The target is an addiction module antidote protein of the HigA family from Prevotellaceae, possibly a single domain of it: MAVHPGMMIKPELDERGISQKEFAKILGTQPSHLSEVLNGKRALTTELAVKIENAIGLPAKILLSAQTQYELESTVEDNQHETVALTIPVRDRNLLQELVRKFGWACVF

The starting antibody Fv, with heavy (H:) and light (L:) chains each numbered sequentially and unprefixed residues belonging to the target: VH: EVQLVESGGGLIQPGGSLRLSCVVSGFDVSVVVMSWIRQAPGKGLEWVSVIINKVDMHYADSVKGRFTISRDSSQNTLYLQMNSLRAEDTAVYYCARLGSLGGAWGQGTLVTVSS VL: DIQMTQSPSPLSASVGDRVTITCQASQDISKDLNWYQQKPGKAPKLLIHDASNLQAGVPSRFSGSGSGTDFTFTISSLQPEDIATYYCQQDKTNRYTFGGGTKVEIK

Backbone model:
């Protein structure tokens, strides 16, 4: 089960005590645009991923890989249950561990 | 506990310079939006400057070109460098994190610019 | 810059009165308006954010409303401890302008 990168970003904002409105100002983006990305309603762009990394240290490569995996599963989900393994070069081991703990691994049928 | 403590105010002659400091505890000053607000004696609040991120800072027209906002993440401290001070810069200067998670203000430090 | 115009200033009222303060922005700021209370010798305290959302611990007699350019701050029943100066402040832009303030006094 792929996780939209917004689900990786939200807990980091909560941990740091940063509101979405404040974060939108930090990123130089519209609050509504950021909200849609954080809620999985809008794709994370490369430009925004780099800004997020510069602001809070979440690696853009990890965020974009999660976006790509999310899009892939959405595209091939019709009438099939498949497990997709994703290998991510991880520069922040604590973030990856937290993501795994909070969201778990997808079940295989 | 969130705490903001300003220092560096004092009496200075017109044309002089001061650097205000705001030591922050309870959050990381370098990853949030921080502002300086001033209040002249008996007057209202006036926004002075904001630091949004590493490359994005804004200033009130009355101080632009004379004041510089900055921060040092290793000391968790916000700064306001004030140059070419004028009598109308006399005020209590507050550092603050504005907005819904903010509302955090320091106690203020008085700057008096007088001959 | 966005000009913020508050009225009235000053304001005198009796304990128990409904007090209304208005704030007008020179251009549309959506709901990006905050209300602060300042007592003499103290730093301001945030009461209401985003036009109408009460901060935690703020008494329910305080309320705010409005959108666009016209905003209202209300104290439903004025108490003696509400003697203070009240400020609106916009955060629509990165230039956080304040209103001129409204000093509230008890008659």
């Amino acid at each position: 089960m792929a996780v939209h990168p917004g689900m990786m970003i939200k807990p980091e904002l909560d941990e740091r005590g940063i509101s979405q409105k404040e974060f939108a100002k930090i990123l130089g983006t519209q609050p509504s645009h950021l909200s849609e990305v954080l809620n999985g309603k809008r794709a994370l762009t490369t430009e925004l991923a780099v800004k997020i990394e510069n602001a809070i240290g979440l690696p853009a490569k990890i965020l974009l890989s999660a976006q790509t995996q999310y899009e892939l599963e959405s595209t091939v989900e019709d009438n099939q249950h498949e497990t997709v393994a994703l290998t991510i070069p991880v520069r922040d081991r604590n973030l990856l561990q937290e993501l795994v703990r909070k969201f778990g691994w997808a079940c295989v049928f | 506990e969130v705490q903001l403590v300003e220092s560096g105010g004092g009496l200075i002659q017109p044309g002089g310079s001061l650097r205000l400091s705001c030591v922050v505890s309870g959050f990381d000053v370098s990853v949030v939006v921080m502002s300086w607000i001033r209040q002249a004696p008996g007057k209202g609040l006036e926004w002075v400057s904001v630091i949004i991120n590493k490359v994005d800072m804004h200033y009130a027209d009355s101080v632009k070109g004379r004041f510089t906002i900055s921060r040092d993440s290793s000391q968790n401290t916000l700064y306001l460098q004030m140059n070419s001070l004028r009598a109308e810069d006399t005020a209590v200067y507050y550092c603050a994190r504005l907005g819904s998670l903010g509302g955090a203000w320091g106690q203020g430090t008085l700057v008096t610019v007088s001959s | 810059d966005i000009q913020m115009t508050q009225s009235p200033s000053p304001l005198s009222a009796s304990v128990g009165d409904r007090v209304t303060i208005t704030c007008q922005a020179s251009q549309d700021i959506s709901k990006d308006l905050n209300w602060y209370q300042q007592k003499p010798g103290k730093a301001p305290k945030l009461l209401i954010h985003d036009a109408s959302n009460l901060q935690a611990g703020v008494p329910s007699r305080f309320s705010g409303s409005g959108s666009g350019t016209d905003f209202t701050f209300t104290i439903s029943s004025l108490q003696p401890e509400d003697i203070a100066t009240y400020y609106c402040q916009q955060d629509k832009t990165n230039r956080y302008t304040f209103g001129g303030g409204t000093k509230v006094e008890i008659k």

All structures here are computed, so every effect on binding is a prediction, not a measurement.

## Mutant 1: two aliphatic residues

With the starting design as the template, what follows from threonine in place of H:Val31 and alanine in place of H:Ile52? The valine grazes Arg16, Ile18, Ile26 and Ala55, and the isoleucine grazes Lys25 and Ile26.

The pair is predicted to be strongly deleterious, so the template stays. Both new residues keep those faint contacts. Elsewhere, L:Tyr96 replaces L:Asn94 as a hydrogen-bond partner of Lys25, and L:Asp91 gains packing against Lys21. Less hydrophobic surface near Ile26 may be the cost, though the contacts do not establish this.

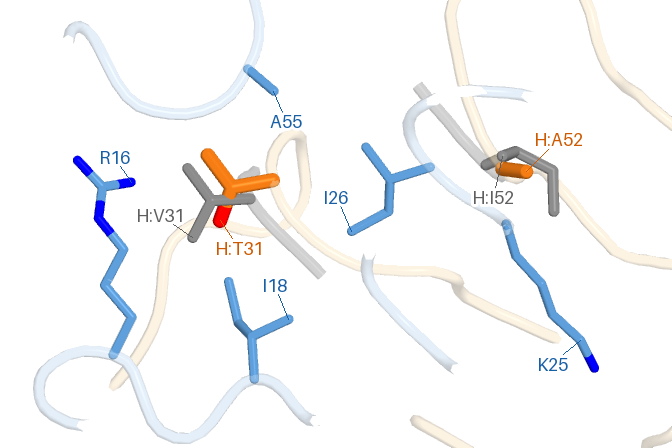
Threonine at H:31 and alanine at H:52 near Arg16, Ile18, Lys25, Ile26 and Ala55, with old side chains gray, new ones orange and target residues blue. The close-ups each come from a single predicted structure, whose polar contacts are dashed; a bond that most other predictions lack is treated as absent in the text.

## Mutant 2: a hydroxyl in CDR-L3

What is the effect of phenylalanine in place of L:Tyr96, which packs against Lys25?

The predicted effect is positive, and this mutant becomes the template. Phenylalanine packs against Lys25 too, so the contacts leave the gain unexplained. Perhaps the ring suffices, and the hydroxyl costs more to bury than it returns.

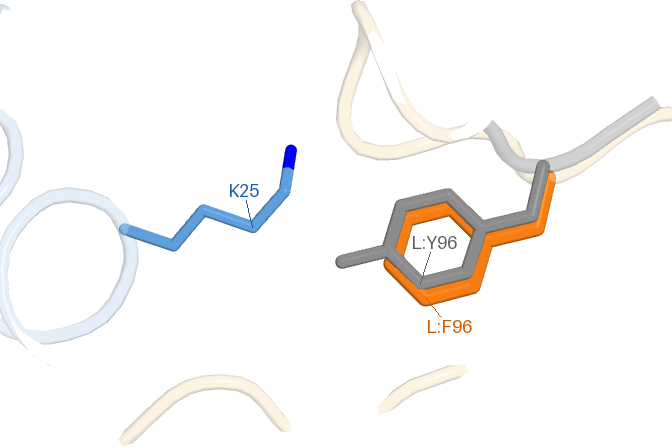
Phenylalanine in place of L:Tyr96, beside Lys25.

## Mutant 3: charges for amides

How does the design fare with aspartate in place of H:Asn53 and lysine in place of L:Asn94? The first asparagine hydrogen-bonds to the backbone of Ile26, the second to Lys25.

It ranks far lower and is set aside. No reliable bound arrangement emerges. Aspartate cannot donate a hydrogen bond as an amide does, and lysine would bring positive charge toward Lys25, so either could be responsible.

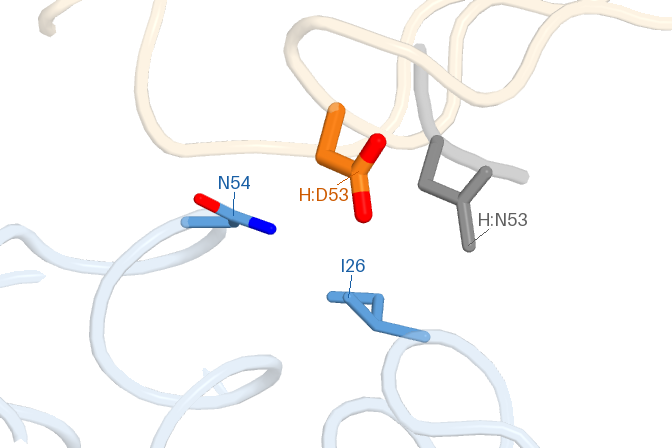
Aspartate in place of H:Asn53, with Ile26 and Asn54.

## Mutant 4: both CDR3 loops

Consider lysine in place of H:Arg97, glutamate in place of H:Leu101, asparagine in place of L:Asp91 and threonine in place of L:Lys92. The arginine forms a salt bridge with Glu22 and hydrogen-bonds to the Gly17 backbone, while the leucine lies against Gly17, Ile18 and Ser19. The aspartate pairs with Lys21 and makes a backbone hydrogen bond to Lys25, which L:Lys92 only brushes. What results?

The predicted effect is strongly negative, and the template stands. The binder's position becomes uncertain. Plausibly, asparagine forfeits a salt bridge, lysine cannot span both of arginine's partners, and glutamate is unwelcome near Glu22.

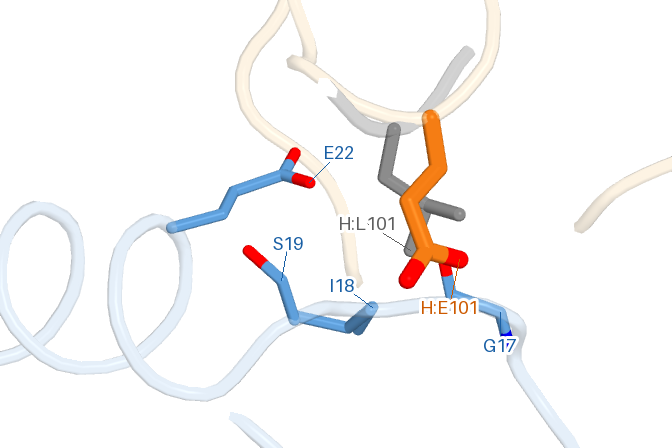
Glutamate in place of H:Leu101, with Gly17, Ile18, Ser19 and Glu22.

## Mutant 5: across the light chain

What about asparagine in place of L:Asp32, methionine in place of L:Asp50, glutamine in place of L:Lys92 and isoleucine in place of L:Thr93? Both aspartates form salt bridges with Lys21. L:Lys92 skims Lys25, and the threonine makes a backbone hydrogen bond to it.

These changes are predicted to be highly deleterious and are dropped. The complex cannot be modeled with confidence. Removing two of the three carboxylates around Lys21 is the likeliest cause, although no change is tested alone.

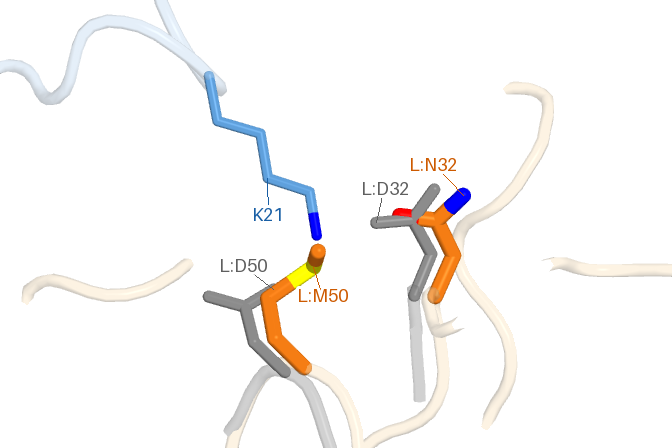
Methionine at L:50 and asparagine at L:32 near Lys21, with the mutant laid onto the template's pose.

## Mutant 6: the rim of the interface

Take glutamate in place of H:Asp56, asparagine in place of H:Ser100, tyrosine in place of H:Gly102 and tyrosine in place of L:Lys92. H:Asp56 and H:Gly102 have no lasting target contact, while H:Ser100 grazes Ser19 and L:Lys92 grazes Lys25. How does this rank?

It ranks higher, and all four changes enter the template. H:Tyr102 now packs against Gly17, while the other three positions touch about as little as before. A ring can lie close against a glycine, which has no side chain, and losing a positive charge near Lys25 may also help. The credit cannot be divided.

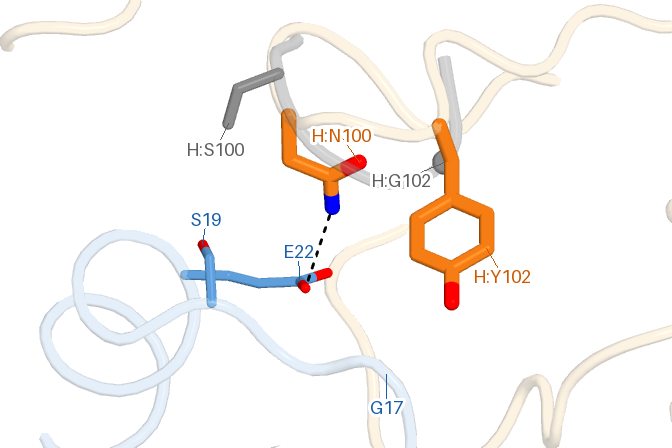
Tyrosine at H:102 and asparagine at H:100, with Gly17, Ser19 and Glu22.

## Mutant 7: near Lys21 and Glu22

What happens with isoleucine in place of H:Val32, lysine in place of H:Asn100, glutamine in place of L:Asp50 and tyrosine in place of L:Phe96? In order, the old residues pack against Glu22, brush Ser19, pair with Lys21 and pack against Lys25.

A large negative effect is predicted, leaving the template as it is. The model finds no dependable placement. Glutamine removes a charge partner of Lys21, and tyrosine reverses the favorable change of mutant 2; both probably contribute.

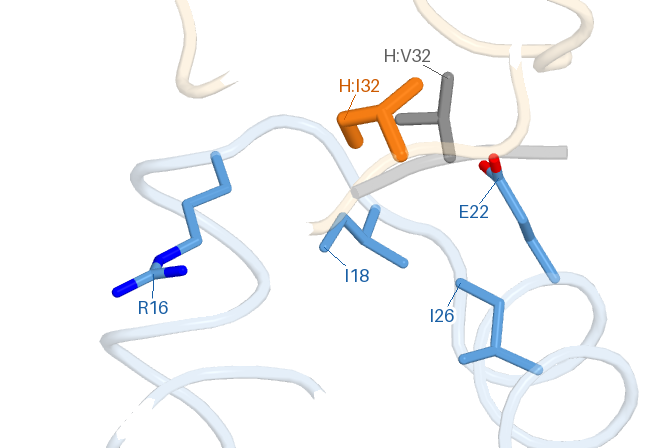
Isoleucine in place of H:Val32, with Arg16, Ile18, Glu22 and Ile26.

## Mutant 8: four polar positions

Next come asparagine in place of H:Arg97, serine in place of each of L:Asp50 and L:Asp91, and isoleucine in place of L:Thr93. The arginine holds Glu22 and Gly17, both aspartates pair with Lys21, and L:Asp91 and L:Thr93 make backbone hydrogen bonds to Lys25. What is the outcome?

The mutant ranks much lower and is discarded. How it would sit on the target is unclear. Short, neutral side chains can hydrogen-bond but cannot form salt bridges, so lost charge pairing with Lys21 and Glu22 is a likely reason.

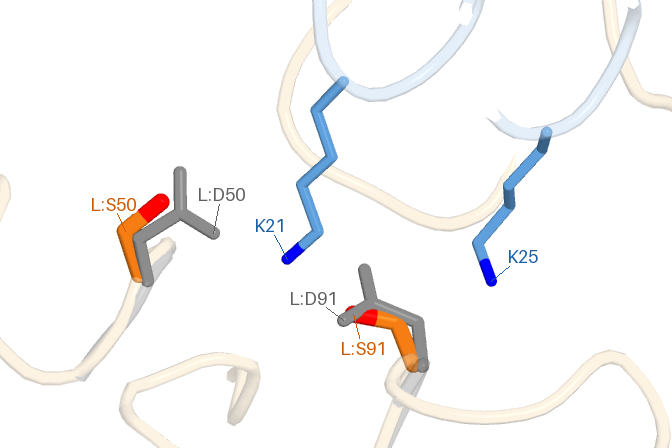
Serines at L:91 and L:50 near Lys21 and Lys25, with the mutant laid onto the template's pose.

## Mutant 9: two added methyl groups

What comes of isoleucine in place of H:Val33 and alanine in place of H:Gly103? The valine packs against Glu22 and Ile26 and makes a backbone hydrogen bond to Glu22; the glycine has no steady contact.

The pair is predicted to be beneficial and is carried forward in the template. Isoleucine keeps valine's contacts and also reaches Lys25, while alanine stays off the target. H:Asn100 gains packing against Ser19, and L:Phe96 loses its packing against Lys25. Fuller contact with the helix may explain the gain, though alanine could help by stiffening CDR-H3.

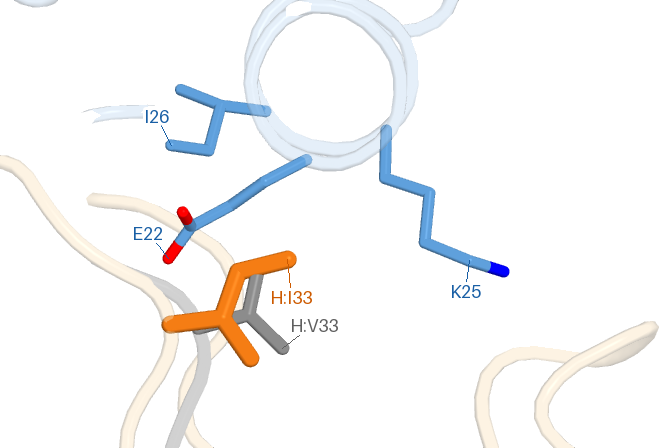
Isoleucine in place of H:Val33, with Glu22, Lys25 and Ile26.

## Mutant 10: a larger ring

In this template, H:Tyr102 lies across the loop of Gly17, Ile18 and Ser19. What does tryptophan in place of H:Tyr102 do?

The predicted effect is negative, so tyrosine stays. Tryptophan packs against Gly17 and adds a hydrogen bond to its backbone, but no longer covers Ile18 or Ser19. H:Asn100 also loses its packing against Ser19. One new bond apparently does not repay the lost coverage.

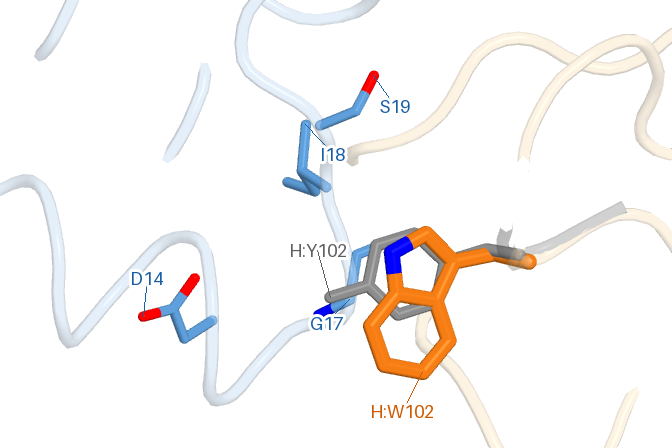
Tryptophan in place of H:Tyr102, with Asp14, Gly17, Ile18 and Ser19.

## Mutant 11: a flexible amide

And glutamine in place of H:Tyr102, against the same three loop residues?

This ranks lower than the template and is not kept. Glutamine packs only against Gly17. H:Val32 takes over from H:Val31 against Ile18, and H:Asn100 again loses Ser19. Since both a larger and a slimmer residue cover less of the loop, fit seems to matter more than size.

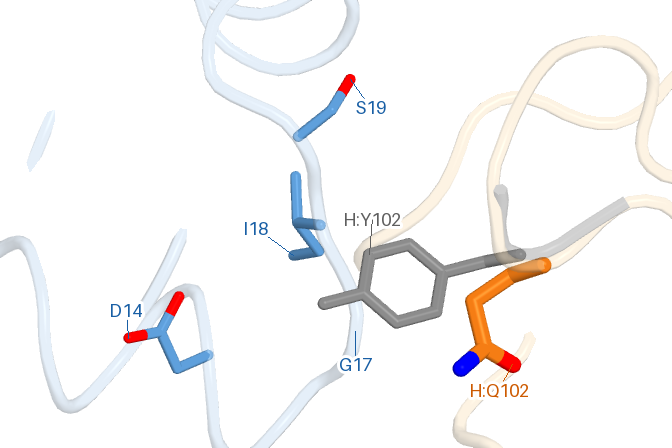
Glutamine in place of H:Tyr102, with Asp14, Gly17, Ile18 and Ser19.

## Mutant 12: branched side chains

What is expected from isoleucine in place of H:Leu101, which now only grazes Ser19, and leucine in place of L:Asp50, a salt-bridge partner of Lys21?

The combination is predicted to be deleterious, and the template is retained. H:Ile101 makes no lasting contact, while L:Leu50 packs against Lys21. Nonpolar contact with the lysine is probably a poor substitute for pairing with its charge, although the heavy-chain change may share the cost.

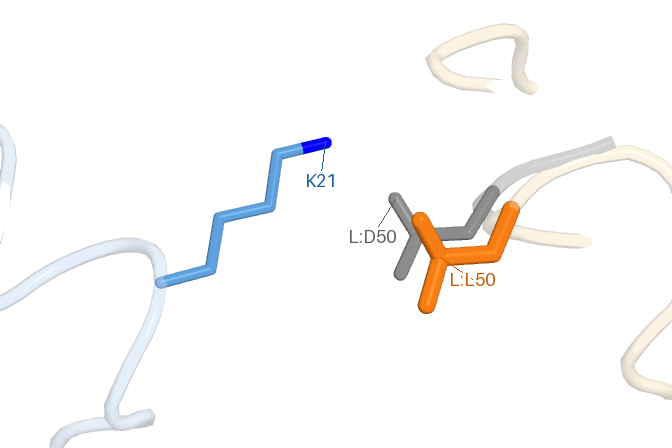
Leucine in place of L:Asp50, beside Lys21.

## Mutant 13: nonpolar replacements

Suppose there is alanine in place of H:Val32, leucine in place of H:Ile52, alanine in place of L:Asp50 and phenylalanine in place of L:Tyr92. The valine lightly touches Gly17, Ile18, Glu22 and Ile26, and the isoleucine Lys25 and Ile26. The aspartate pairs with Lys21, and the tyrosine skims Lys25. Where does this rank?

It ranks far below the template, which remains. L:Ala50 loses Lys21, and H:Ala32 no longer reaches Gly17 or Ile18; the other two keep their faint contacts. Also gone are the hydrogen bond from H:Lys54 to the backbone of target Asn54 and the packing of H:Asn100 on Ser19 and H:Tyr102 on Ile18. The lost salt bridge likely combines with a wider loosening.

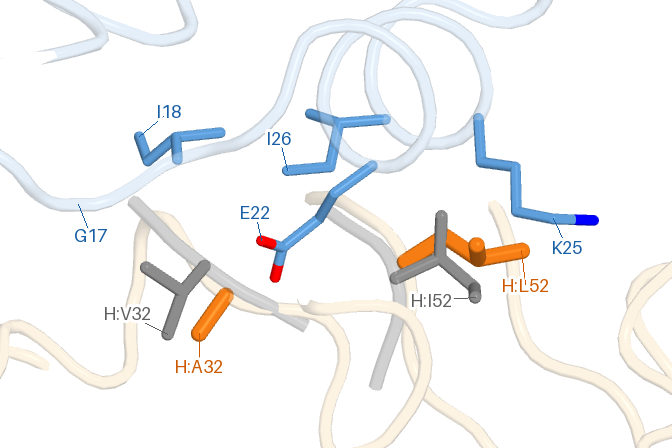
Alanine at H:32 and leucine at H:52, with Gly17, Ile18, Glu22, Lys25 and Ile26.

## Mutant 14: a methyl in CDR-L3

What about serine in place of L:Thr93, which makes a backbone hydrogen bond to Lys25?

The change is predicted to be neutral, and the template keeps threonine. Serine preserves the bond, and L:Asp32 adds packing against Lys21. Threonine's methyl group appears to contribute little.

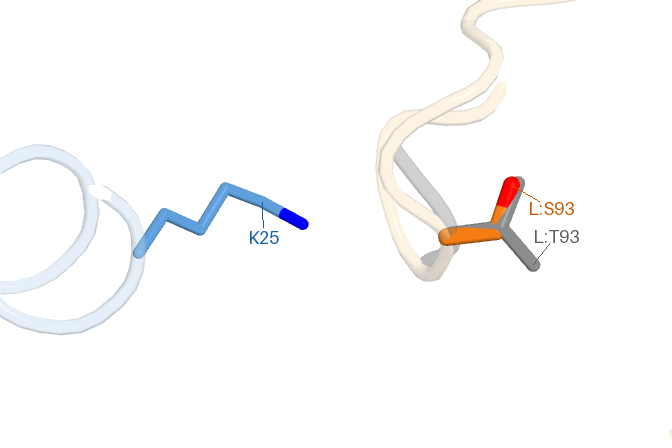
Serine in place of L:Thr93, beside Lys25.

## Mutant 15: across the heavy chain

Consider glutamine in place of H:Phe27, threonine in place of H:Ile52, proline in place of H:Arg97 and asparagine in place of H:Leu101. The arginine engages Glu22 and Gly17. The others touch only lightly: phenylalanine at Arg16, isoleucine at Lys25 and Ile26, and leucine at Ser19. What follows?

The predicted effect is sharply negative, and none is adopted. No trustworthy complex is obtained. Proline can make neither of arginine's side-chain bonds and may distort CDR-H3, while the other changes could weaken packing within the antibody.

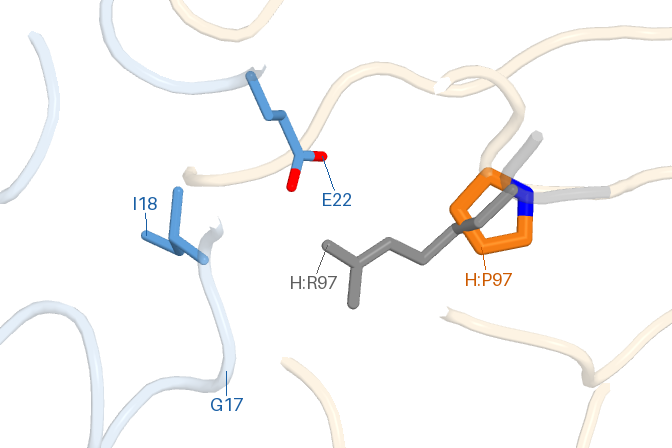
Proline in place of H:Arg97 near Gly17, Ile18 and Glu22, with the mutant laid onto the template's pose.

## Mutant 16: a lysine and a tyrosine

How do threonine in place of H:Lys54 and phenylalanine in place of H:Tyr102 fare? The lysine hydrogen-bonds to the backbone of target Asn54, and the tyrosine covers Gly17, Ile18 and Ser19.

Together they rank lower, so the template holds. Phenylalanine keeps all three loop contacts, but threonine has no steady contact. That points to the lost lysine bond, without excluding a role for tyrosine's hydroxyl.

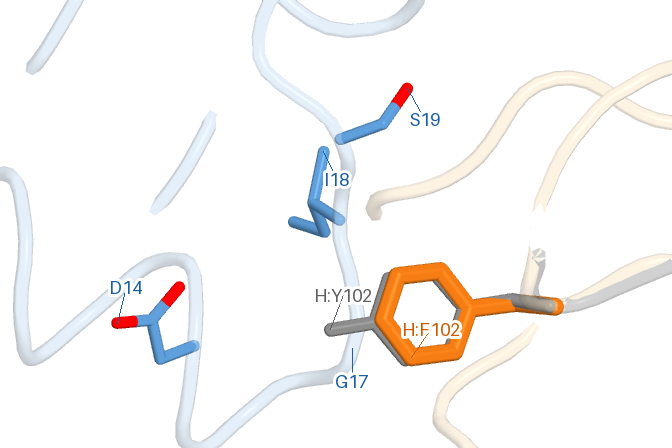
Phenylalanine in place of H:Tyr102, with Asp14, Gly17, Ile18 and Ser19.

## Mutant 17: four loops at once

What results from histidine in place of H:Val32, glutamate in place of H:Ile52, glutamine in place of H:Tyr102 and tyrosine in place of L:Asn94? The valine brushes Gly17, Ile18, Glu22 and Ile26, and the isoleucine Lys25 and Ile26. H:Tyr102 covers Gly17 through Ser19, and the asparagine hydrogen-bonds to Lys25.

The set is predicted to be severely deleterious and is not kept. Its binding mode is unresolved. Glutamine alone was already unfavorable in mutant 11; polar groups near Ile26 and a bulky ring near Lys25 may add to the penalty.

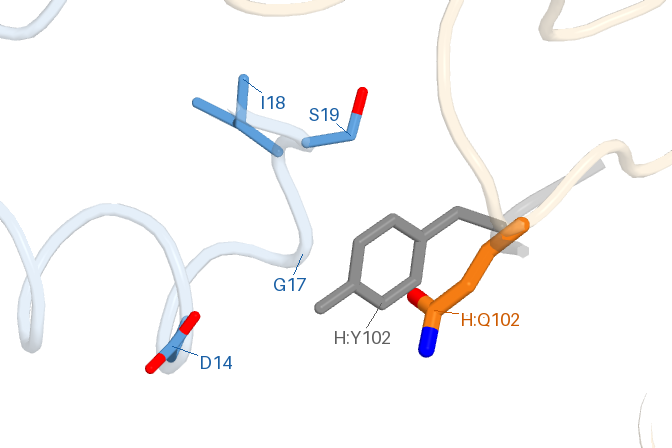
Glutamine in place of H:Tyr102 near Asp14, Gly17, Ile18 and Ser19, with the mutant laid onto the template's pose.

## The overall best and what the predictions favor

Mutant 9 ranks highest, far above the starting design, with a confidently predicted interface. It carries H:Ile33, H:Glu56, H:Asn100, H:Tyr102, H:Ala103, L:Tyr92 and L:Phe96.

Its sequence is: VH: EVQLVESGGGLIQPGGSLRLSCVVSGFDVSVVIMSWIRQAPGKGLEWVSVIINKVEMHYADSVKGRFTISRDSSQNTLYLQMNSLRAEDTAVYYCARLGNLYAAWGQGTLVTVSS VL: DIQMTQSPSPLSASVGDRVTITCQASQDISKDLNWYQQKPGKAPKLLIHDASNLQAGVPSRFSGSGSGTDFTFTISSLQPEDIATYYCQQDYTNRFTFGGGTKVEIK

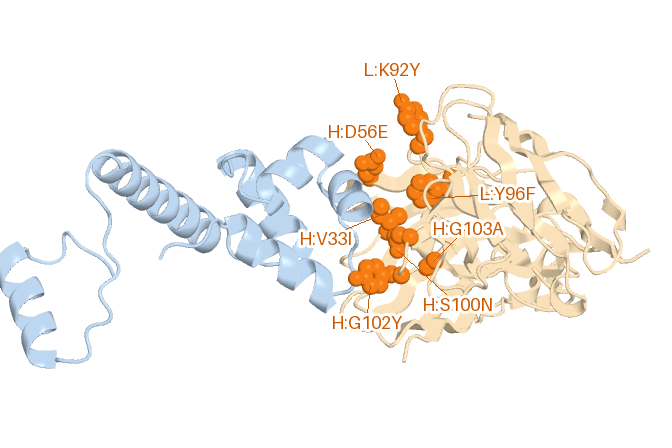
The final complex, with the target pale blue, the binder pale orange and side chains that differ from the start as orange spheres.

The predictions favor charge pairing with the target's helix. Lys21 takes carboxylates from L:Asp32, L:Asp50 and L:Asp91, while H:Arg97 pairs with Glu22 and also holds the Gly17 backbone. Every mutant that replaces one of these ranks lower, though always alongside other changes.

Around this core, the modeled interface uses aliphatic side chains: H:Ile33 against Glu22, Lys25 and Ile26, and H:Val31 against Ile18 and Ile56. Hydrogen bonds join H:Asn53 and H:Lys54 to the backbones of Ile26 and Asn54, H:Asn100 to Glu22, and L:Asn94 to Lys25. Backbone bonds link L:Asp91 and L:Thr93 to Lys25 as well, and serine serves about equally at L:93.

Single changes give the firmest preferences: phenylalanine over tyrosine at L:96, and tyrosine over tryptophan or glutamine at H:102, where the ring covers Gly17 through Ser19. The predictions argue against neutralizing the salt bridges, shrinking or adding polarity to the aliphatic residues near Ile26, and trading broad loop contact for a single hydrogen bond.